# Side-chain edits in a minibinder against a plasmid stabilization protein

The target was a bacterial plasmid stabilization protein, or possibly a single domain of it.

Target sequence: MKVIFTPLAERQIGDLHRYITEASGFETGADRYIVRIVEYCLGLELFPERGRLRDDLLPGLRTIGFERRVTIAYLVMNDTLLIEGIYYGGQDIDGAYSD

Starting sequence of the 82-residue binder: NVDFDSLSLESILKALKKLEKKSKNNKLFQKKVKIVIKEAKKNGVKSLEEFEKVLNKVAKKEGFSEFNQRHFVIMLKHFLKQ

Here is the predicted structure of the unmutated complex.
Amino acid sequence: MKVIFTPLAERQIGDLHRYITEASGFETGADRYIVRIVEYCLGLELFPERGRLRDDLLPGLRTIGFERRVTIAYLVMNDTLLIEGIYYGGQDIDGAYSD
Amino acid sequence: NVDFDSLSLESILKALKKLEKKSKNNKLFQKKVKIVIKEAKKNGVKSLEEFEKVLNKVAKKEGFSEFNQRHFVIMLKHFLKQ
């Protein structure tokens, strides 16, 4: 199974890295945190269906938490696990998928 | 294994009907799928490119979000490969 990040998810990772760097003043710590998020996302392929189904947001969407502050939204397809988005700090994921 | 440049209307509608069934727990999205099915029939779409053009037109008229438009394309490709 292949893990792919959408352009939105890539932008959100970049935004999160910048936010943590500016908030902490510590770029190395932000680098490490981002690496851990990415490694966690890659590891989802081992048990793809463990995230909660959120068909109410998008049909087939799943969400899973990472370390209480990050929510990962993803889709499981035949040969691909697609990371749709990464949300930090209790951002309103429900609002993100609203029309 | 699937040629997205040379599809049939029947195969596209079959895939969209699968998306409609998968959307039964999201009534707002399911309504969007029904609209897209109607417009795909009207335009006789036979490729992914033609489908995306119809989808963009419908999305502009009906106010579909970028998330919904992308999801239509993702799921159409998924069901076409089955």
């Amino acid at each position: 199974m292949k893990v792919i990040f959408t352009p939105l998810a890539e932008r959100q990772i970049g935004d999160l890295h910048r936010y943590i760097t500016e908030a902490s003043g510590f770029e190395t710590g932000a680098d490490r945190y981002i690496v851990r998020i990415v490694e966690y996302c890659l590891g989802l392929e081992l048990f793809p269906e463990r995230g909660r189904l959120r068909d109410d947001l998008l049909p087939g969407l799943r969400t899973i938490g990472f370390e209480r502050r990050v929510t990962i939204a993803y889709l499981v397809m035949n040969d691909t696990l697609l990371i749709e988005g990464i949300y930090y700090g209790g951002q309103d994921i429900d609002g993100a998928y609203s029309d | 294994n699937v040629d997205f440049d040379s599809l049939s209307l029947e195969s596209i509608l079959k895939a969209l009907k699968k998306l409609e069934k998968k959307s039964k727990n999201n009534k707002l999205f399911q309504k969007k799928v029904k609209i897209v099915i109607k417009e795909a029939k009207k335009n006789g779409v036979k490729s992914l490119e033609e489908f995306e053009k119809v989808l963009n037109k419908v999305a502009k008229k009906e106010g579909f979000s970028e998330f919904n438009q992308r999801h239509f394309v993702i799921m159409l490709k998924h069901f076409l490969k089955q």

The site on the target combined nonpolar surface with acidic side chains. A loop running from Asp55 to Gly60 offered both, including Leu58 and Pro59. Leu75, Met77 and Leu82 supplied further nonpolar surface, as did the helical residues Leu8, Ala96 and Tyr97, and the chain ended in the acidic Asp99.

The starting binder met the target loop with Ser23, Asn26, Phe29 and His71, and reached target Asp99 with Lys32, Ser65 and Asn68. Its fourth helix also made packing contacts through Phe67, Ile74 and His78. Each variant was built from, and compared with, the working design, meaning the best design up to that point. No binding measurements were used here; every structure and effect was predicted.

## The Pro59 loop and the target's C-terminal end

H71I was predicted to weaken binding to the target. In the binder's fourth helix, His71 had rested against target Leu58, Pro59 and Leu75 and hydrogen-bonded to the Pro59 backbone. Isoleucine is nonpolar and branched, so losing that bond or the flat ring may have been responsible. The variant could not be placed reliably on the target and was dropped.

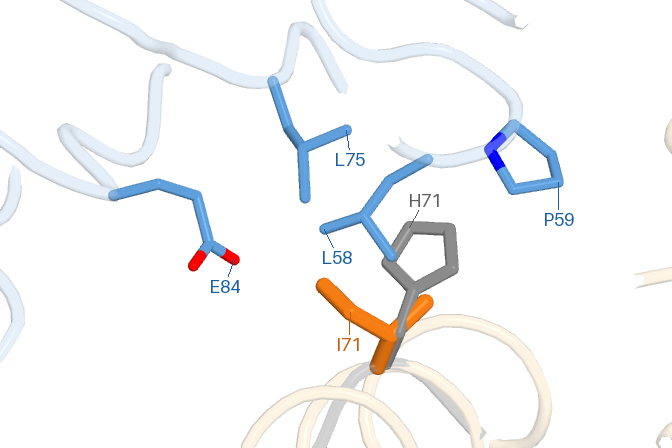
H71I overlaid on the earlier design's pose, with the old side chain gray, the new one orange, and target Leu58, Pro59, Leu75 and Glu84 blue. Throughout, dashed lines are the polar contacts of just the one model drawn; a bond that most other predictions lack is treated as absent in the text.

The pair N26Y and F29I was likely a setback. Asn26, in a binder loop, had hydrogen-bonded to the backbone of target Asp55 and Asp56, while Phe29 in the second helix lay against target Pro59. No dependable binding geometry emerged. Either the bulkier tyrosine or the loss of the phenyl ring could have been the cause, and neither edit was kept.

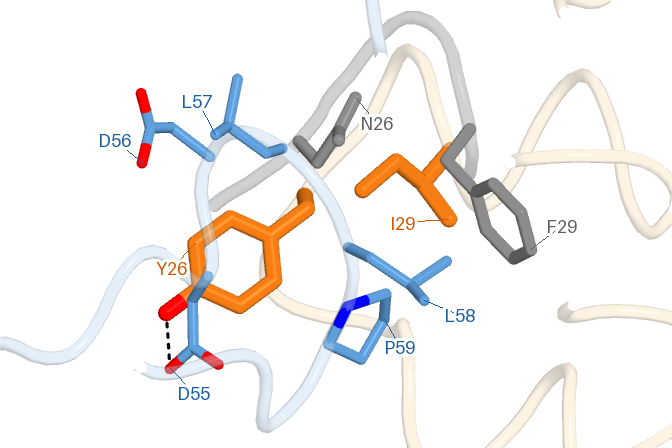
N26Y and F29I beside the target loop from Asp55 to Pro59.

After K32T, the modelled interface was plausibly less stable. Lys32, in the binder's second helix, had formed a salt bridge with target Asp99. Threonine is short and uncharged, and probably could not replace that pairing. The binder's position became uncertain, and lysine was retained.

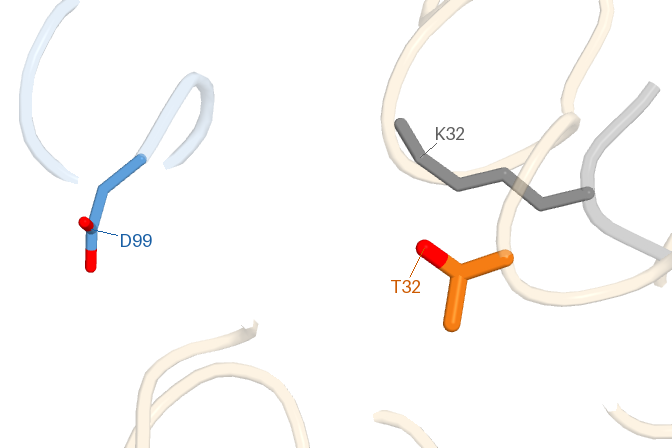
K32T shown with target Asp99.

When F67Y was evaluated, the binder was predicted to bind more strongly than the working design. Phe67 in its fourth helix had packed against target Leu8, Ala96 and Tyr97. Tyrosine preserved those contacts and added a hydrogen bond to target Tyr87, suggesting that its hydroxyl had found a polar partner beside the nonpolar patch. This variant became the working design.

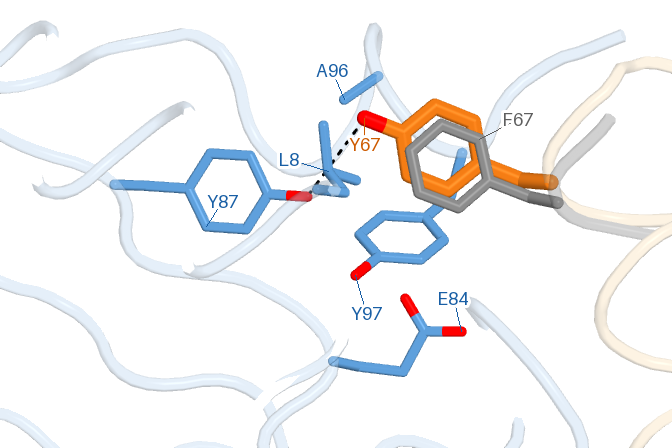
F67Y among target Leu8, Glu84, Tyr87, Ala96 and Tyr97.

N68I was modelled next, and it appeared to impair binding severely. Asn68, also in the binder's fourth helix, had hydrogen-bonded to target Asp99. An isoleucine side chain cannot donate such a bond and would presumably be a poor neighbor for an acidic group. No trustworthy complex was obtained, and the edit was discarded.

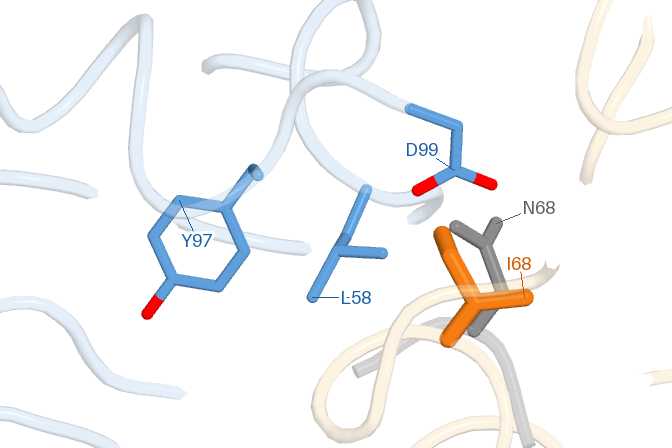
N68I shown with target Leu58, Tyr97 and Asp99.

## The surfaces around Met77 and Pro59

H78Q greatly weakened predicted binding. His78, late in the binder's fourth helix, had leaned on target Met77. Glutamine retains hydrogen-bonding capacity but has no ring, so it may have given the methionine a poorer surface to pack against. The variant had no well-defined placement, and histidine stayed.

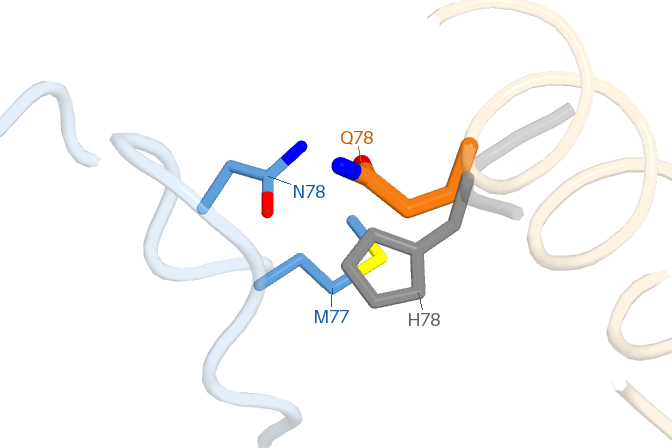
H78Q beside target Met77 and Asn78.

F29S was likely a major setback. The ring of binder Phe29 had covered target Pro59, a commonly favorable pairing, and the small, polar serine probably could not supply comparable surface. The bound arrangement was left unresolved. This edit, which was not kept, showed that the predictions were sensitive to position 29 alone.

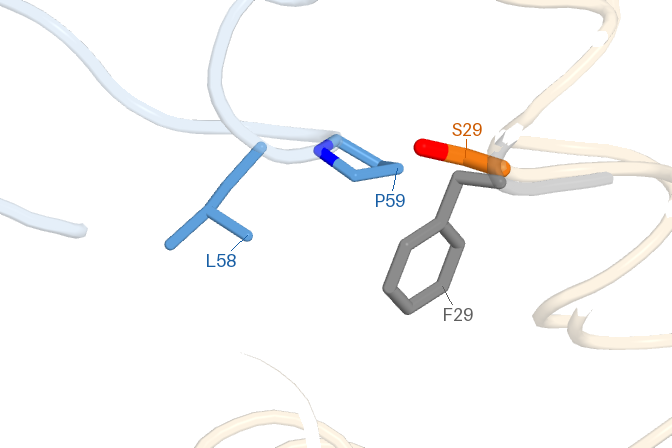
F29S overlaid on the earlier design's pose, with target Leu58 and Pro59.

With H78L and Q82L together, the computed interface was plausibly far less stable. Binder His78 had packed against target Met77, whereas the binder's terminal Gln82 only grazed target Asn78. Leucine might seem a natural partner for methionine, yet the variant could not be positioned with confidence. The separate effects of the edits were unknown, and both were set aside.

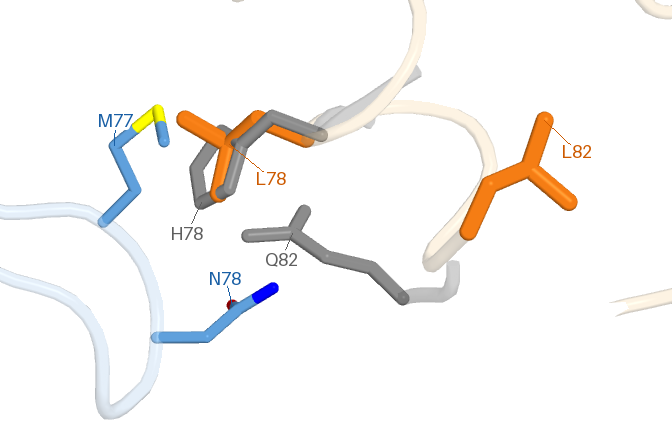
H78L and Q82L shown with target Met77 and Asn78.

## The acidic groups at Asp99, Asp55 and Asp56

Evaluation of L28K gave a binder expected to bind more strongly than the working design. Leu28, in the binder's second helix, had made no consistent contact with the target, while lysine came just within reach of target Asp99. Since the contact was marginal, general charge attraction was a more plausible explanation than a fixed salt bridge. L28K was carried forward alongside F67Y.

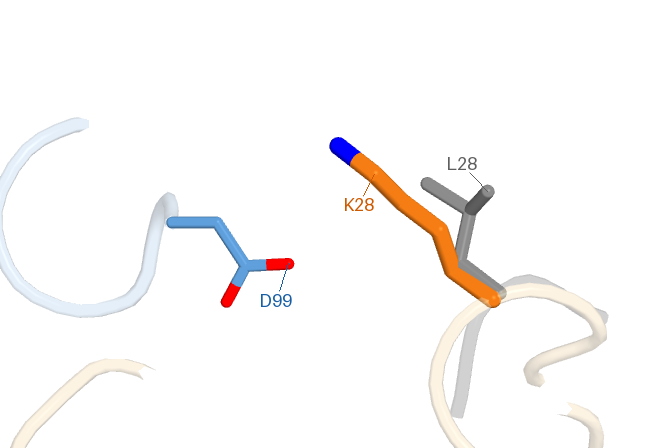
L28K shown with target Asp99.

In the model, N26P appeared to impair binding severely. Proline has no side-chain donor to replace the hydrogen bonds from binder Asn26 to the backbone of target Asp55 and Asp56. Its ring also restricts the backbone and may have reshaped the binder loop. No reliable complex resulted, and Asn26 was retained.

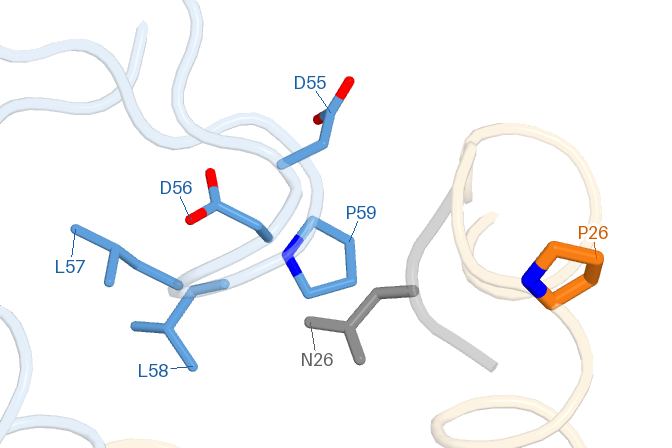
N26P overlaid on the earlier design's pose, with target Asp55 through Pro59.

K28E was predicted to weaken binding. Where binder Lys28 had lightly contacted target Asp99, glutamate put a negative charge close to that acidic residue. Repulsion was the likely cause, consistent with the earlier gain on replacing neutral leucine with lysine. The working design kept Lys28.

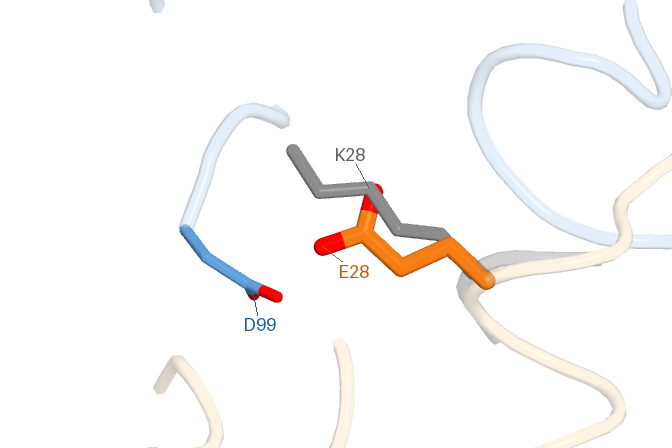
K28E shown with target Asp99.

Combining N26E with K34E was likely a large setback. Binder Asn26 had bonded to the backbone of target Asp55 and Asp56, while Lys34 in the second helix had no persistent target contact. Glutamate at position 26 would lack the amide donor and face acidic neighbors, and both edits shifted the binder's charge in the negative direction. The placement was uncertain and neither edit could be singled out, so both were dropped.

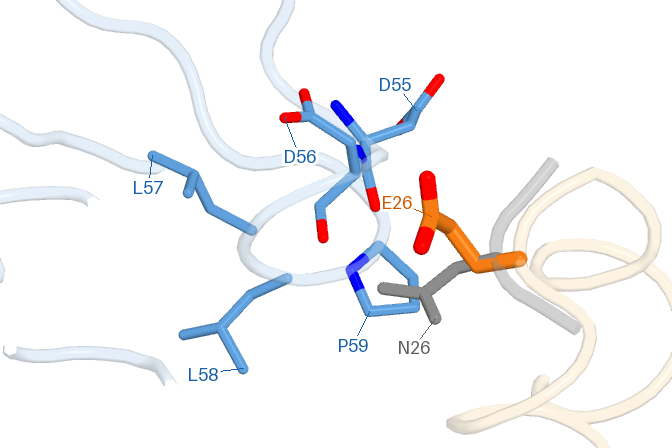
N26E overlaid on the earlier design's pose, with target Asp55 through Pro59.

## Contacts along and beside the binder's fourth helix

The predicted interface after H78Y was plausibly less stable. Tyrosine maintained the packing of binder His78 against target Met77 and extended it to Asn78, so the contacts did not explain the decline. The penalty was milder than for glutamine, perhaps because a ring remained, but histidine was still preferred.

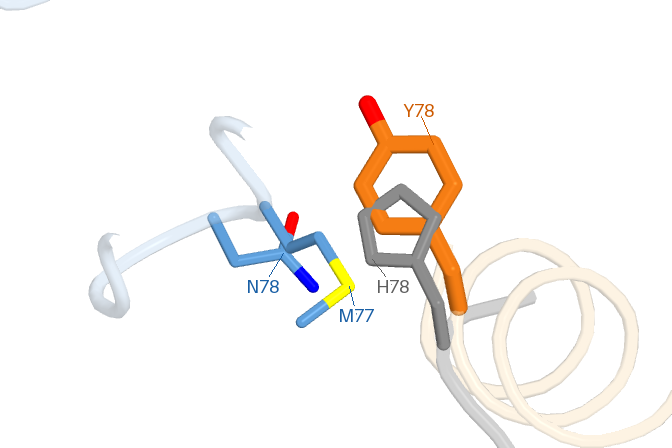
H78Y beside target Met77 and Asn78.

S65W and N68H were evaluated together, and predicted binding was far weaker than for the working design. Ser65, in a binder loop, had by now only brushed target Ser98 and Asp99, while binder Asn68 hydrogen-bonded to Asp99. Tryptophan may have crowded the target's terminus, or histidine may have missed the bond's geometry. Without a credible bound structure or separate tests, the cause stayed open, and neither edit was adopted.

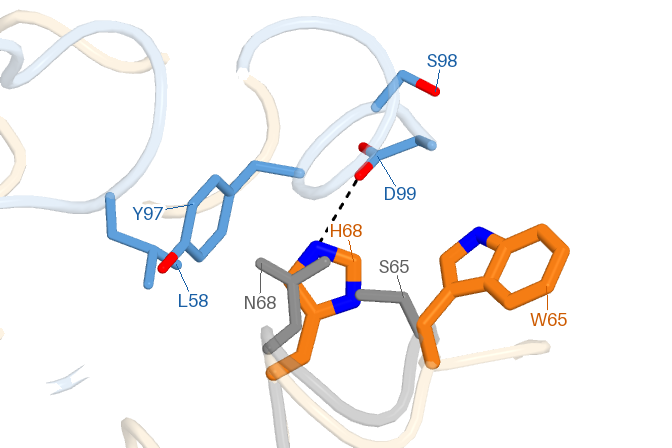
S65W and N68H shown with target Leu58, Tyr97, Ser98 and Asp99.

When R70A was modelled, it appeared to impair binding. Binder Arg70 had formed a salt bridge with target Glu84, whereas alanine scarcely reached target Leu8. Elsewhere, binder Ser23 lost its contact with target Pro59, and binder Tyr67 lost its bond to target Tyr87. New contacts apparently failed to compensate: binder Lys22 met Pro59, and binder Glu66 packed against Leu8 and formed a salt bridge with target Arg11. Arginine was kept.

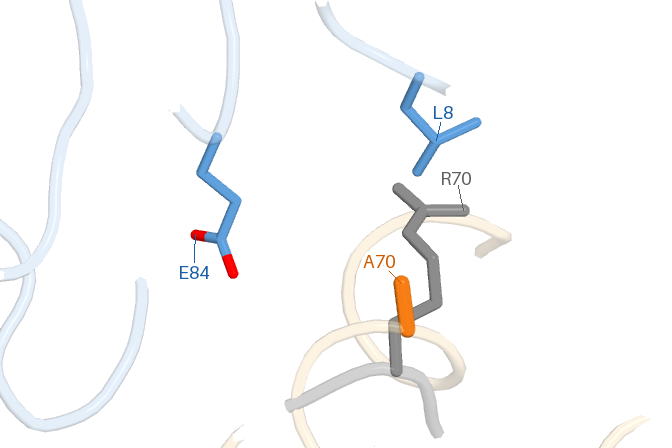
R70A shown with target Leu8 and Glu84.

Together, Y67K and K81A strengthened predicted binding. Binder Lys67 still lay against target Ala96 and Tyr97 but gave up the tyrosine's contact with Leu8 and hydrogen bond to Tyr87. Binder Lys81 had lacked a stable partner, and alanine there made slight contact with target Asn78. These contacts did not account for the gain, although a positive charge at position 67 may have suited the acidic site. Neither edit could be credited alone, and both entered the working design.

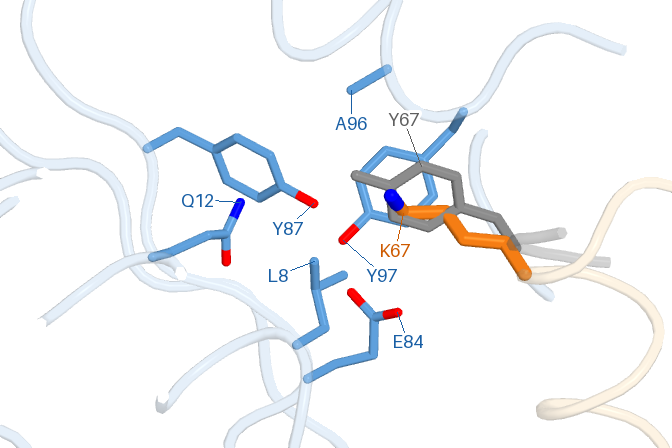
Y67K among target Leu8, Gln12, Glu84, Tyr87, Ala96 and Tyr97.

I74F was likely a substantial setback. Binder Ile74 had sat against target Met77 and Leu82, and phenylalanine reached Leu75 as well. Binder Phe29 gained contact with target Leu58, and binder Lys28 bonded to the backbone of target Ser98. However, binder Lys32 traded its salt bridge with target Asp99 for a hydrogen bond to that residue's backbone. The larger ring may have shifted the binder into a less favorable fit, and isoleucine was retained.

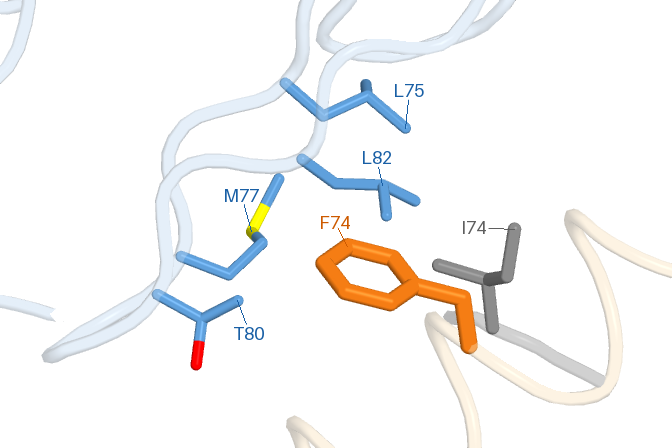
I74F among target Leu75, Met77, Thr80 and Leu82.

After Q82H, the modelled interface was plausibly much less stable. The binder's terminal Gln82 had only skimmed target Asn78, whereas histidine packed against it and formed a hydrogen bond. These apparently favorable contacts left the result unexplained, and the edit was not carried forward.

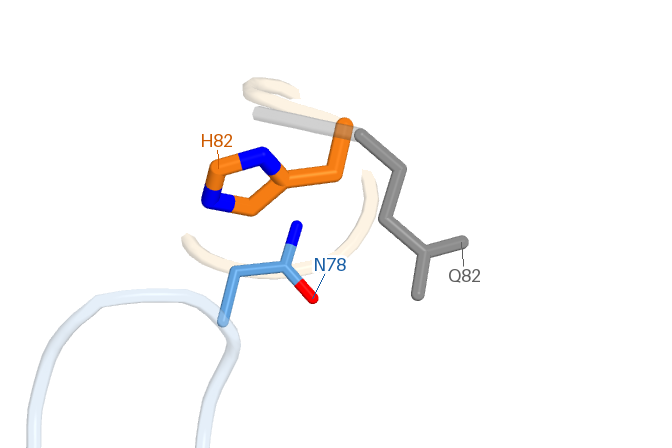
Q82H beside target Asn78.

## The interface as a whole

The best design overall was the variant that introduced Y67K and K81A. It differed from the starting binder by L28K, F67K and K81A, ranked far above it, and had a confidently predicted interface.

Final sequence: NVDFDSLSLESILKALKKLEKKSKNNKKFQKKVKIVIKEAKKNGVKSLEEFEKVLNKVAKKEGFSEKNQRHFVIMLKHFLAQ

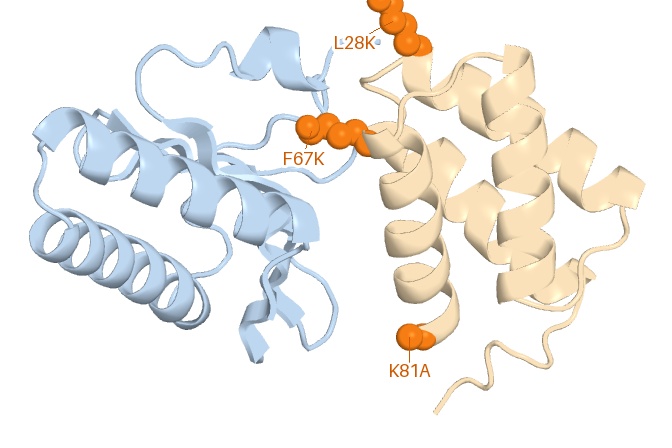
The whole final complex, with the target pale blue, the binder pale orange and the side chains that differ from the start as orange spheres.

At the target's Pro59 loop, the predictions favored rings for packing and donors for backbone hydrogen bonds. On the binder, this meant an aromatic Phe29, a His71 able to do both jobs, and a small amide at Asn26, with Ser23 also touching the proline. Around target Met77, they favored the branched aliphatic Ile74 and the compact ring of His78.

Near target Asp99, the preferred binder residues were positive or hydrogen-bond donating: Lys32, Asn68 and the more peripheral Lys28. Binder Arg70 was preferred to alanine, although its salt bridge was not among the final design's main contacts. Position 67 accepted side chains that could lie along target Ala96 and Tyr97, with tyrosine ahead of phenylalanine and lysine ranking best in combination with Ala81.

The predictions argued against placing negative charge near the target's aspartates, removing the binder's hydrogen-bond donors at positions 26, 68 and 71, enlarging positions 74 and 78, or putting histidine at position 82. Added contacts were an unreliable guide on their own, since several variants gained them and still ranked lower.